Side-chain changes in a minibinder against a DUF4166 protein

A tryptophan projecting from a helix was the most distinctive residue of the site on the target, a DUF4166 domain-containing protein from Burkholderiales. The site combined this helix and its nearby arginines with a greasy patch of strand and loop. All structures and binding effects described here were predicted by computation, and none was measured.

Target sequence: MRPPSLYETVLGARYAELAPAVQTFHCLTGAVTLHGEVETEPPATHLARVLAWCIRTPRAPTRGPIRITLNTAGTEEIWTRQFPRHTMRSTLSLHRGYLTERLGAVRLFFSLEANHAVLRMRLEGLRFLGIPCPAWLRPAVLAEESGDGDRFHFNVRASLPLLGVVAAYRGYLDLTTMERE

Starting binder sequence: GLTAKERTIKALKLAIALVEEILENANEETDKDEIDIPKLLHKLLKKLLKKVKKAPETDGDLFWIGYFFAGSFLVNIADADPERYRKVMARNN

Predicted starting complex, target first:
Amino acid sequence: MRPPSLYETVLGARYAELAPAVQTFHCLTGAVTLHGEVETEPPATHLARVLAWCIRTPRAPTRGPIRITLNTAGTEEIWTRQFPRHTMRSTLSLHRGYLTERLGAVRLFFSLEANHAVLRMRLEGLRFLGIPCPAWLRPAVLAEESGDGDRFHFNVRASLPLLGVVAAYRGYLDLTTMERE
Amino acid sequence: GLTAKERTIKALKLAIALVEEILENANEETDKDEIDIPKLLHKLLKKLLKKVKKAPETDGDLFWIGYFFAGSFLVNIADADPERYRKVMARNN
Repeated sequence: MRPPSLYETVLGARYAELAPAVQTFHCLTGAVTLHGEVETEPPATHLARVLAWCIRTPRAPTRGPIRITLNTAGTEEIWTRQFPRHTMRSTLSLHRGYLTERLGAVRLFFSLEANHAVLRMRLEGLRFLGIPCPAWLRPAVLAEESGDGDRFHFNVRASLPLLGVVAAYRGYLDLTTMERE
Repeated sequence: GLTAKERTIKALKLAIALVEEILENANEETDKDEIDIPKLLHKLLKKLLKKVKKAPETDGDLFWIGYFFAGSFLVNIADADPERYRKVMARNN
């Protein structure tokens, strides 16, 4: 009997409503590498480019291969996303019913929902070095995951008031490319 | 401990010192993106420092913005280029 994944824990009974590829992906354990394709969009404004540089998110418009390595360690998942020209590392965990993602000094707090087999992640809060972001500065985040056969699709877009899009990427991972370490 | 204003000023001063060091050591082979962005950040940090110094202690949102920009950059460089980070921190105490 395996322990539930972070996503299973947050979604509870609604997890089973997700597309099969999404369910398979979020139940992977250990150190796993998957390959796919990704398209990245550059930041919308000069200030958004500065911010993306400061927080190490993709800045160049690219289309090409992506490699994602997942490492599940106890109550955390470490994600290493290797974009064509950029590597992004984050740590996922649980906090009081939220799925949290730590990206550098930023901690994001997500609620999850299942909607017509699609996983939607809604940003409920953001902390920088433990300090809560004022509500009017909170990013607008689109984060959706879906399935198409053996393909796990993702679509992420984060924008800030007045700055516009800071980070945007979409693509898929091919579950048949899975490599275990 | 430090107030929000005080820690924000400290972070901004350190971030300015660090970006100045990056700009001093840029060369002709450096990606244009890697030169232009630090120049923009430098201007932003200097403007933020000026505004933060003049702001009343109650301007928590301004202090959050200043701390976020300065702190994000400092954390990024501490991770990506720890030798440069340590060098600049030693010079600025």

The 93-residue binder initially laid helix 2 along target H46, V50 and W53, while helix 3 ran from target W136 past F128 to R56. Each step changed the reference, meaning the best design so far, and was compared with it. All changes were in the binder.

Step 1, L41F/D61G/F68I, was predicted to be very harmful. Binder F41 kept the leucine's contacts with target V50, W53 and C54, but glycine gave up the aspartate's hydrogen bond to target W136, and the smaller I68 no longer reached target L51. Binder W64 also lost its hydrogen bonds to the target backbone, suggesting that helix 3 had loosened.

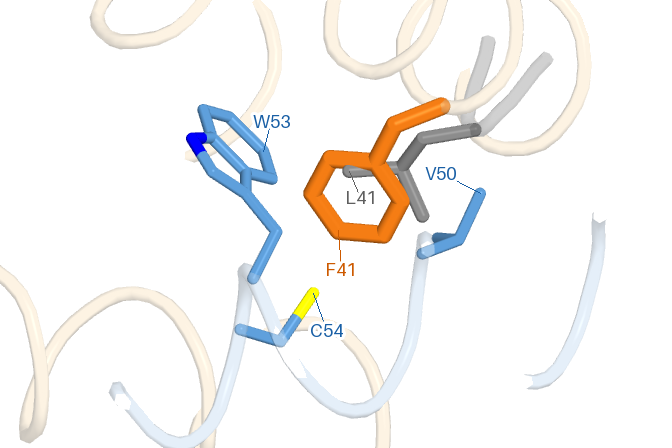
L41F beside target V50, W53 and C54, with the old side chain in gray, the new one in orange and target residues in blue. Dashes in these pictures mark polar contacts in a single prediction; the discussion ignores those that don't recur across predictions.

In step 2, I37M/L40F/L44A, predicted binding was greatly reduced. Binder I37 and L40 had covered target V50 and, respectively, W53 and H46, while L44 only grazed target L47. Longer or bulkier replacements may have fitted this helix face poorly, but no reliable pose emerged to show it.

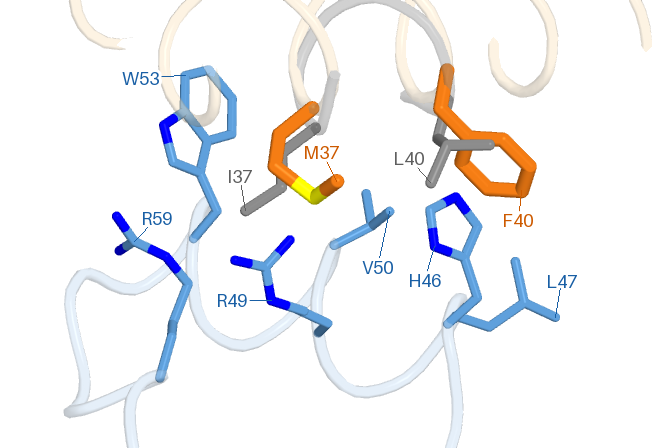
I37M and L40F with target H46, V50 and W53.

Step 3, D61H/F68Y/F69M, was predicted to destabilize the complex severely. Binder H61 left target P134 and W136, and both Y68 and M69 lost target L51, with the tyrosine lying against target F128 and I131. Helix 3 appeared to have lost its hydrophobic link to the target helix.

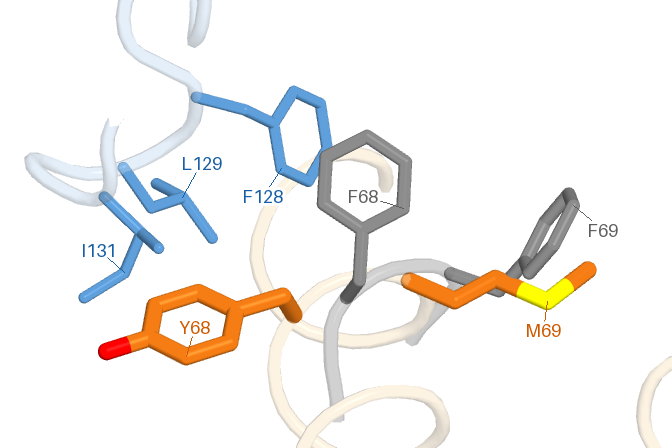
F68Y and F69M near target F128, L129 and I131, with the old binder laid onto the new pose.

With L44F/D61N/F68Q in step 4, the design was far less likely to bind, by the model. It could not be placed with confidence. A polar glutamine would plausibly be a poor substitute for the ring that had bridged target L51 and F128.

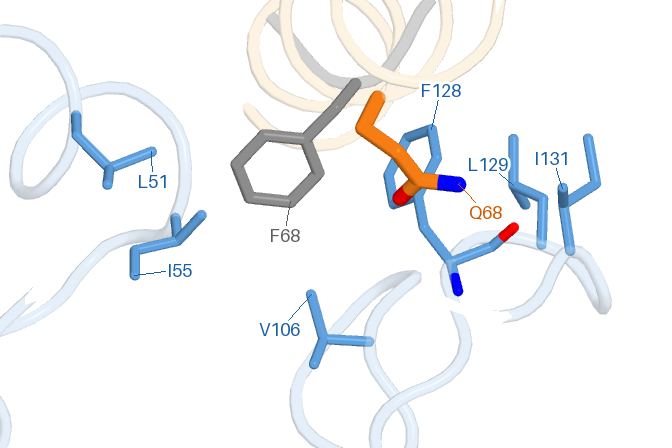
F68Q near target L51 and F128, with the variant laid onto the earlier design's pose.

Step 5, D61S/F68H/F69L, was predicted to be strongly deleterious. Its pose was also uncertain. Both binder phenylalanines on target L51 had been replaced, one by a more polar ring, which probably weakened the greasy center of the interface.

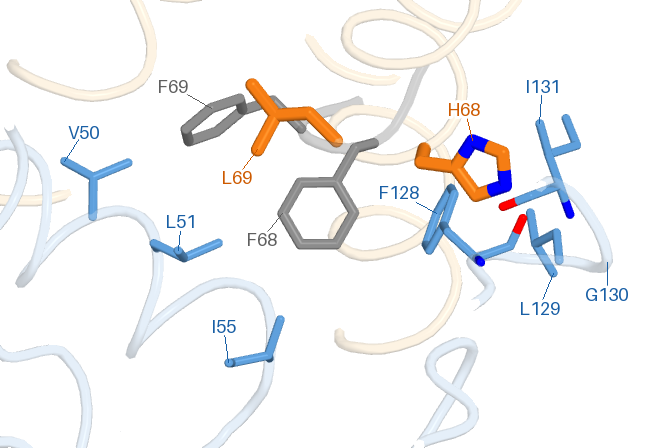
F68H and F69L near target L51 and F128, with the variant laid onto the earlier design's pose.

Predicted binding fell sharply with G60K/W64F/Y67A in step 6. Binder F64 retained the tryptophan's packing but, lacking a donor, lost the hydrogen bonds to the backbone of target I131 and P132. Alanine at 67 kept target F128 but uncovered L129 and I131, and binder K60 merely brushed the latter.

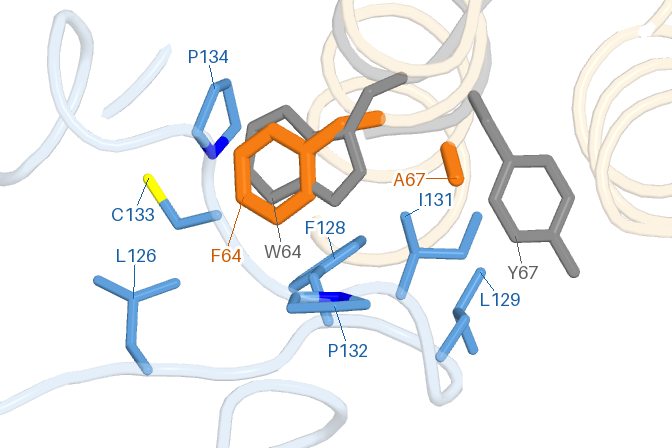
W64F and Y67A against target F128, L129, I131 and P132.

Step 7, P38F/W64Y/Y67A, was predicted to be highly beneficial and became the reference. Binder F38 replaced proline against target W53, offering an aromatic face and probably a more regular helix. Binder Y64 hydrogen-bonded to the backbone of target F128, I131 and C133, while A67 scarcely met the target. Binder F68 gained target C54 and V106, although binder L41 lost W53 and C54. Y67A had also appeared in step 6, so the other changes were the likelier sources of the gain.

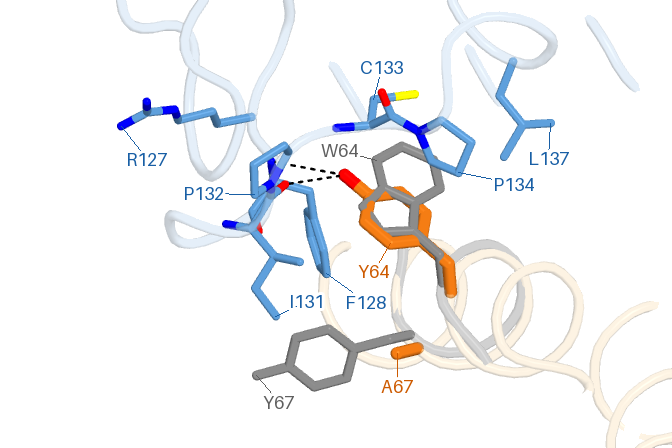
W64Y and Y67A with target F128, I131 and C133.

Step 8, L41K/F73M/I77L, left the binder much less likely to bind, by the model. Binder position 41 lost target V50, positions 73 and 77 lost target W53, and the pose shifted. A charged lysine seemed ill suited to this nonpolar face, though the disturbed packing around W53 could equally have been responsible.

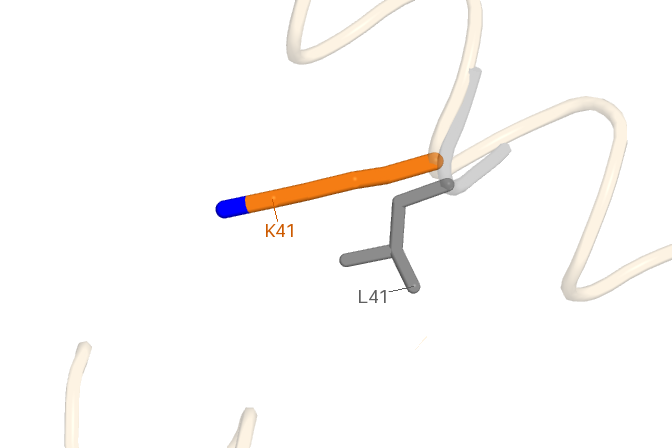
L41K, with the old binder laid onto the new pose and no target residue close enough to be drawn.

In step 9, T30D/Y64W/A67Y, predicted binding was improved, and this design became the reference. The restored binder W64 regained target L126 and L137 and hydrogen-bonded to the backbone of I131 and P132, while Y67 again covered target F128, L129 and I131. Fuller coverage of this patch was the likely benefit, since binder D30, in a loop, made no lasting contact. F38 was carried forward.

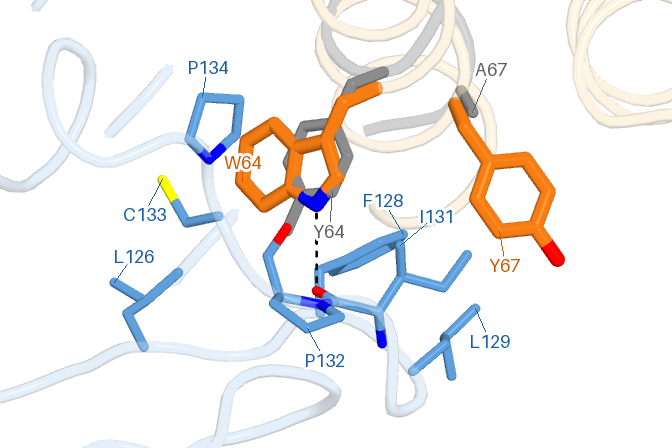
Y64W and A67Y against target L126, F128, L129 and I131.

Step 10, F38L/Y67F/I77Y, was predicted to be harmful. Binder F67 kept the tyrosine's contacts, and L38 still touched target W53, but Y77 lost the isoleucine's contact with that ring. Poorer enclosure of W53 was a plausible cause.

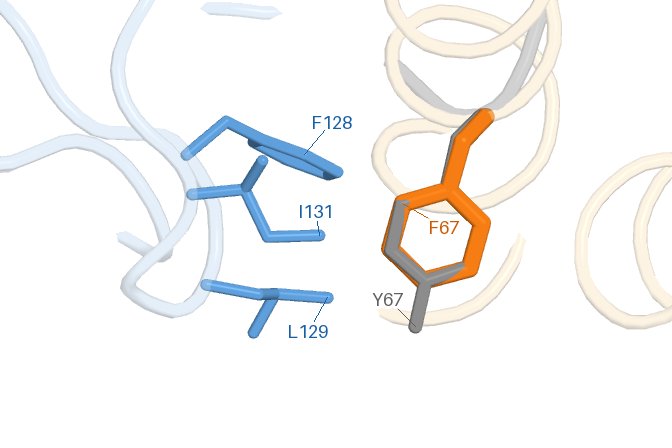
Y67F with target F128, L129 and I131.

D33N/L40Q/Y67F, in step 11, was predicted to be neutral and was not kept. Binder N33 and Q40 drew back from target R49 and V50, respectively, while a new salt bridge from binder D36 to R49 may have compensated. Binder F67 again matched the tyrosine's packing, suggesting that the hydroxyl was dispensable.

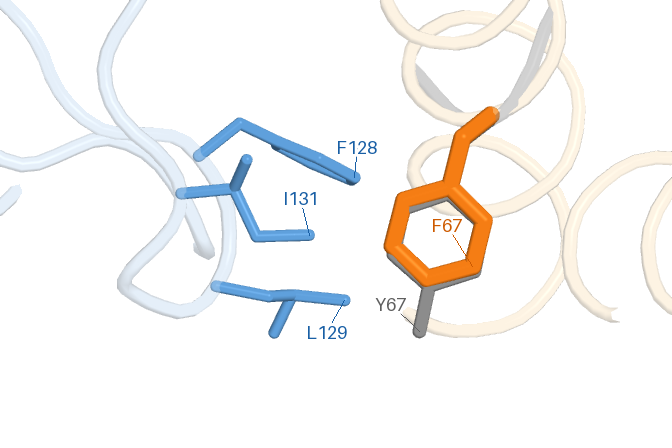
Y67F beside target F128, L129 and I131.

Step 12, R7D/F68L/V75A, was predicted to destabilize the complex markedly. Binder L68 held target L51 and F128 but not C54 or I55, so leucine apparently underfilled the space. Binder A75 also lost target A105, and D7 lost the arginine's faint contact with target I131.

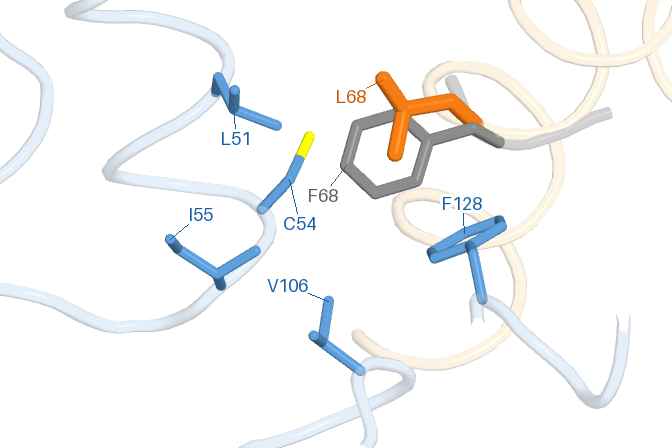
F68L among target L51, C54, I55 and F128.

For step 13, D61I/S72R/N76E, predicted binding was greatly reduced. No dependable pose was obtained. Binder S72 had sat against target C54 and F128, where arginine might not fit. Binder N76 had hydrogen-bonded to target R56 and the backbone of W53 and C54, and glutamate cannot donate such bonds to backbone carbonyls.

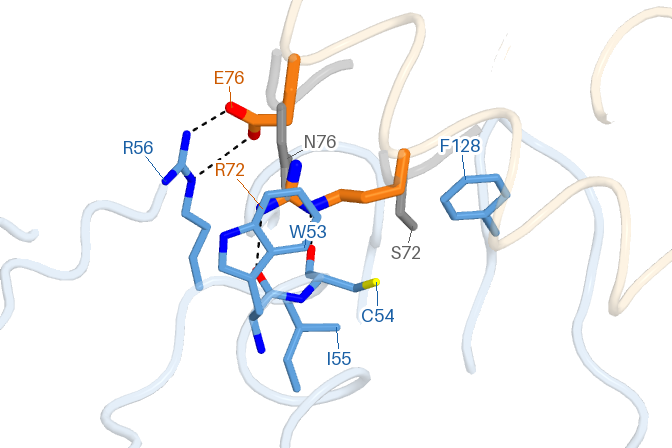
S72R and N76E near target W53, C54, R56 and F128.

Step 14, R7K/D61N/F68Y, was predicted to be strongly deleterious. Binder N61 kept its packing but lost the hydrogen bond to target W136, Y68 lost target I55, and K7 made no stable contact. As in step 3, a hydroxyl at binder position 68 may have been unwelcome among nonpolar neighbors.

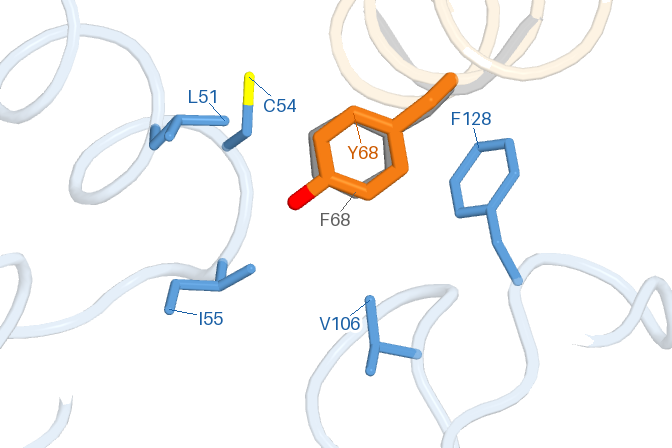
F68Y among target L51, C54, I55 and F128.

Predicted binding was essentially unchanged by L40I/D61G/D79N in step 15, and the reference stood. Binder I40 preserved the packing on target H46 and V50. Binder G61 lost the hydrogen bond to target W136, and N79 the salt bridge to target R56, so neither bond appeared essential. This cast more suspicion on position 68 in the earlier steps that had changed both 61 and 68.

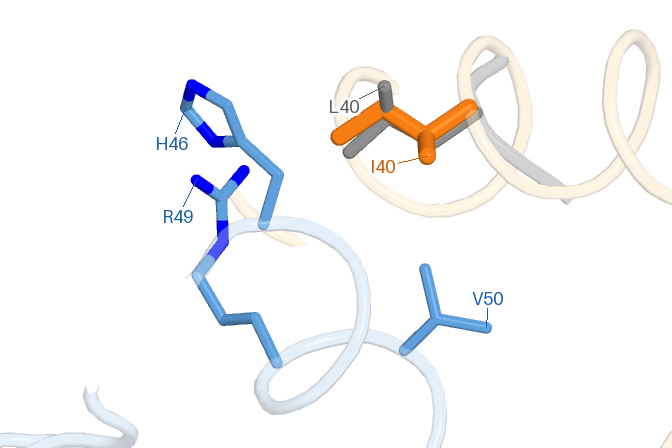
L40I with target H46, R49 and V50.

Step 16, W64F/D79E/V88F, was predicted to be harmless but offered no gain and was not adopted. Binder E79 kept the salt bridge to target R56, and F88 lay outside the interface. Binder F64 lost the backbone hydrogen bonds and target L126 and L137, yet still packed on F128 and I131 through P134. Unlike in step 6, binder Y67 and F38 were present and may have made the smaller ring sufficient.

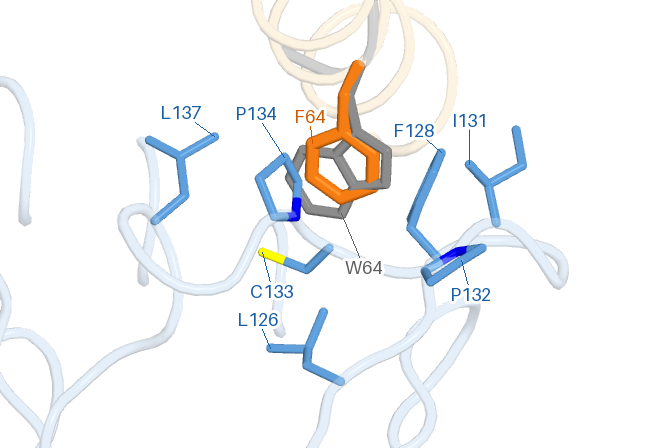
W64F against target F128, I131, P132, C133 and P134.

The design from step 17, F38L/S72G/I77M, was far less likely to bind, by the model. Binder L38 lost target W53, although M77 kept it. Binder G72 retained only slight contact with target C54 and F128, and binder F68 and F69 both lost C54. Glycine may have slackened helix 3, adding to the loss of the ring at 38.

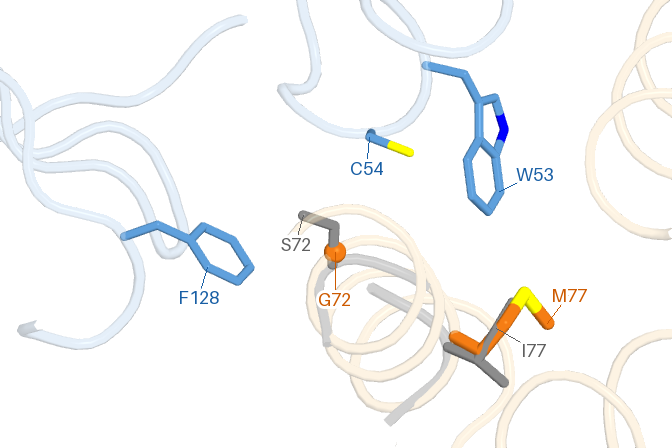
S72G and I77M with target W53, C54 and F128.

Step 18, I37D/W64I/Y67L, was predicted to be very harmful. Binder D37 formed salt bridges with target R49 and R59 and a hydrogen bond to H46, but abandoned W53. Binder I64 reached only target I131 and P134, and L67 lost I131. The new polar bonds apparently could not repay the lost hydrophobic coverage.

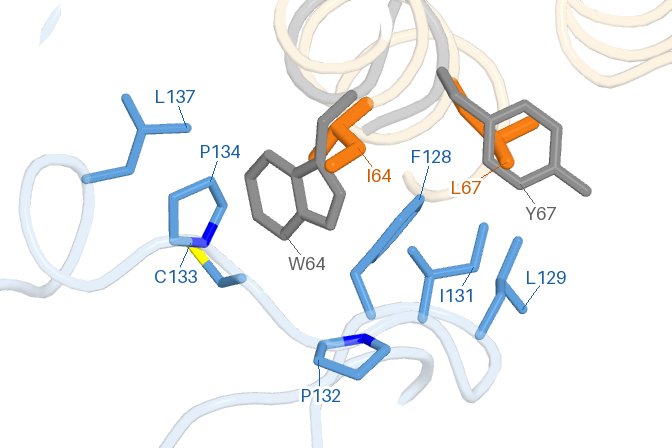
W64I and Y67L with target F128, L129, I131 and P134.

The best design was that of step 9, which had a confidently modelled interface and was predicted to bind far better than the start. It differed only by T30D and P38F. Neither was tested alone, but only F38 touched the target, and it was already present in the large gain of step 7.

Final binder sequence: GLTAKERTIKALKLAIALVEEILENANEEDDKDEIDIFKLLHKLLKKLLKKVKKAPETDGDLFWIGYFFAGSFLVNIADADPERYRKVMARNN

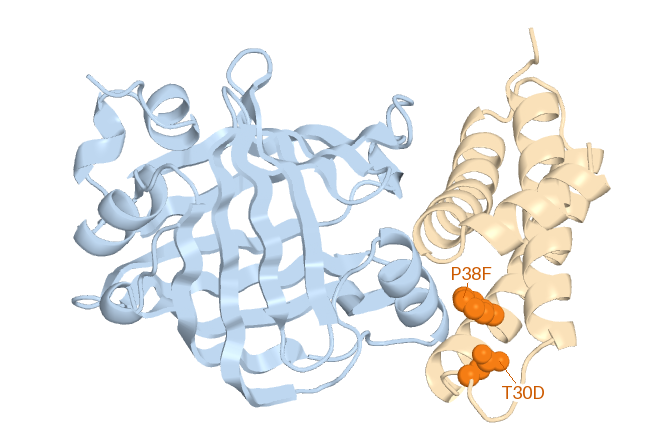
The whole final complex, with the target in pale blue, the binder in pale orange and the side chains that differ from the start as orange spheres.

The predictions favored hydrophobic enclosure of target W53 by binder I37, F38, F73 and I77, with N76 bonding to the adjacent backbone and L41 resting on target V50. They favored phenylalanine at binder positions 68 and 69 against target L51 and C54, with F68 also reaching F128 and a small serine beside it at 72. The target patch from F128 to P134 was best served by aromatic rings at binder positions 64 and 67, as in the tryptophan and tyrosine of the best design, though phenylalanine was tolerated at either. Binder positions 33, 40, 61 and 79 accepted some substitutions.

Because changes came in groups, these assignments remained inferences. The predictions argued against replacing F68, shrinking F38, using aliphatic side chains at both 64 and 67, putting glycine or arginine at 72, and trading hydrophobic packing at 37 or 41 for charge.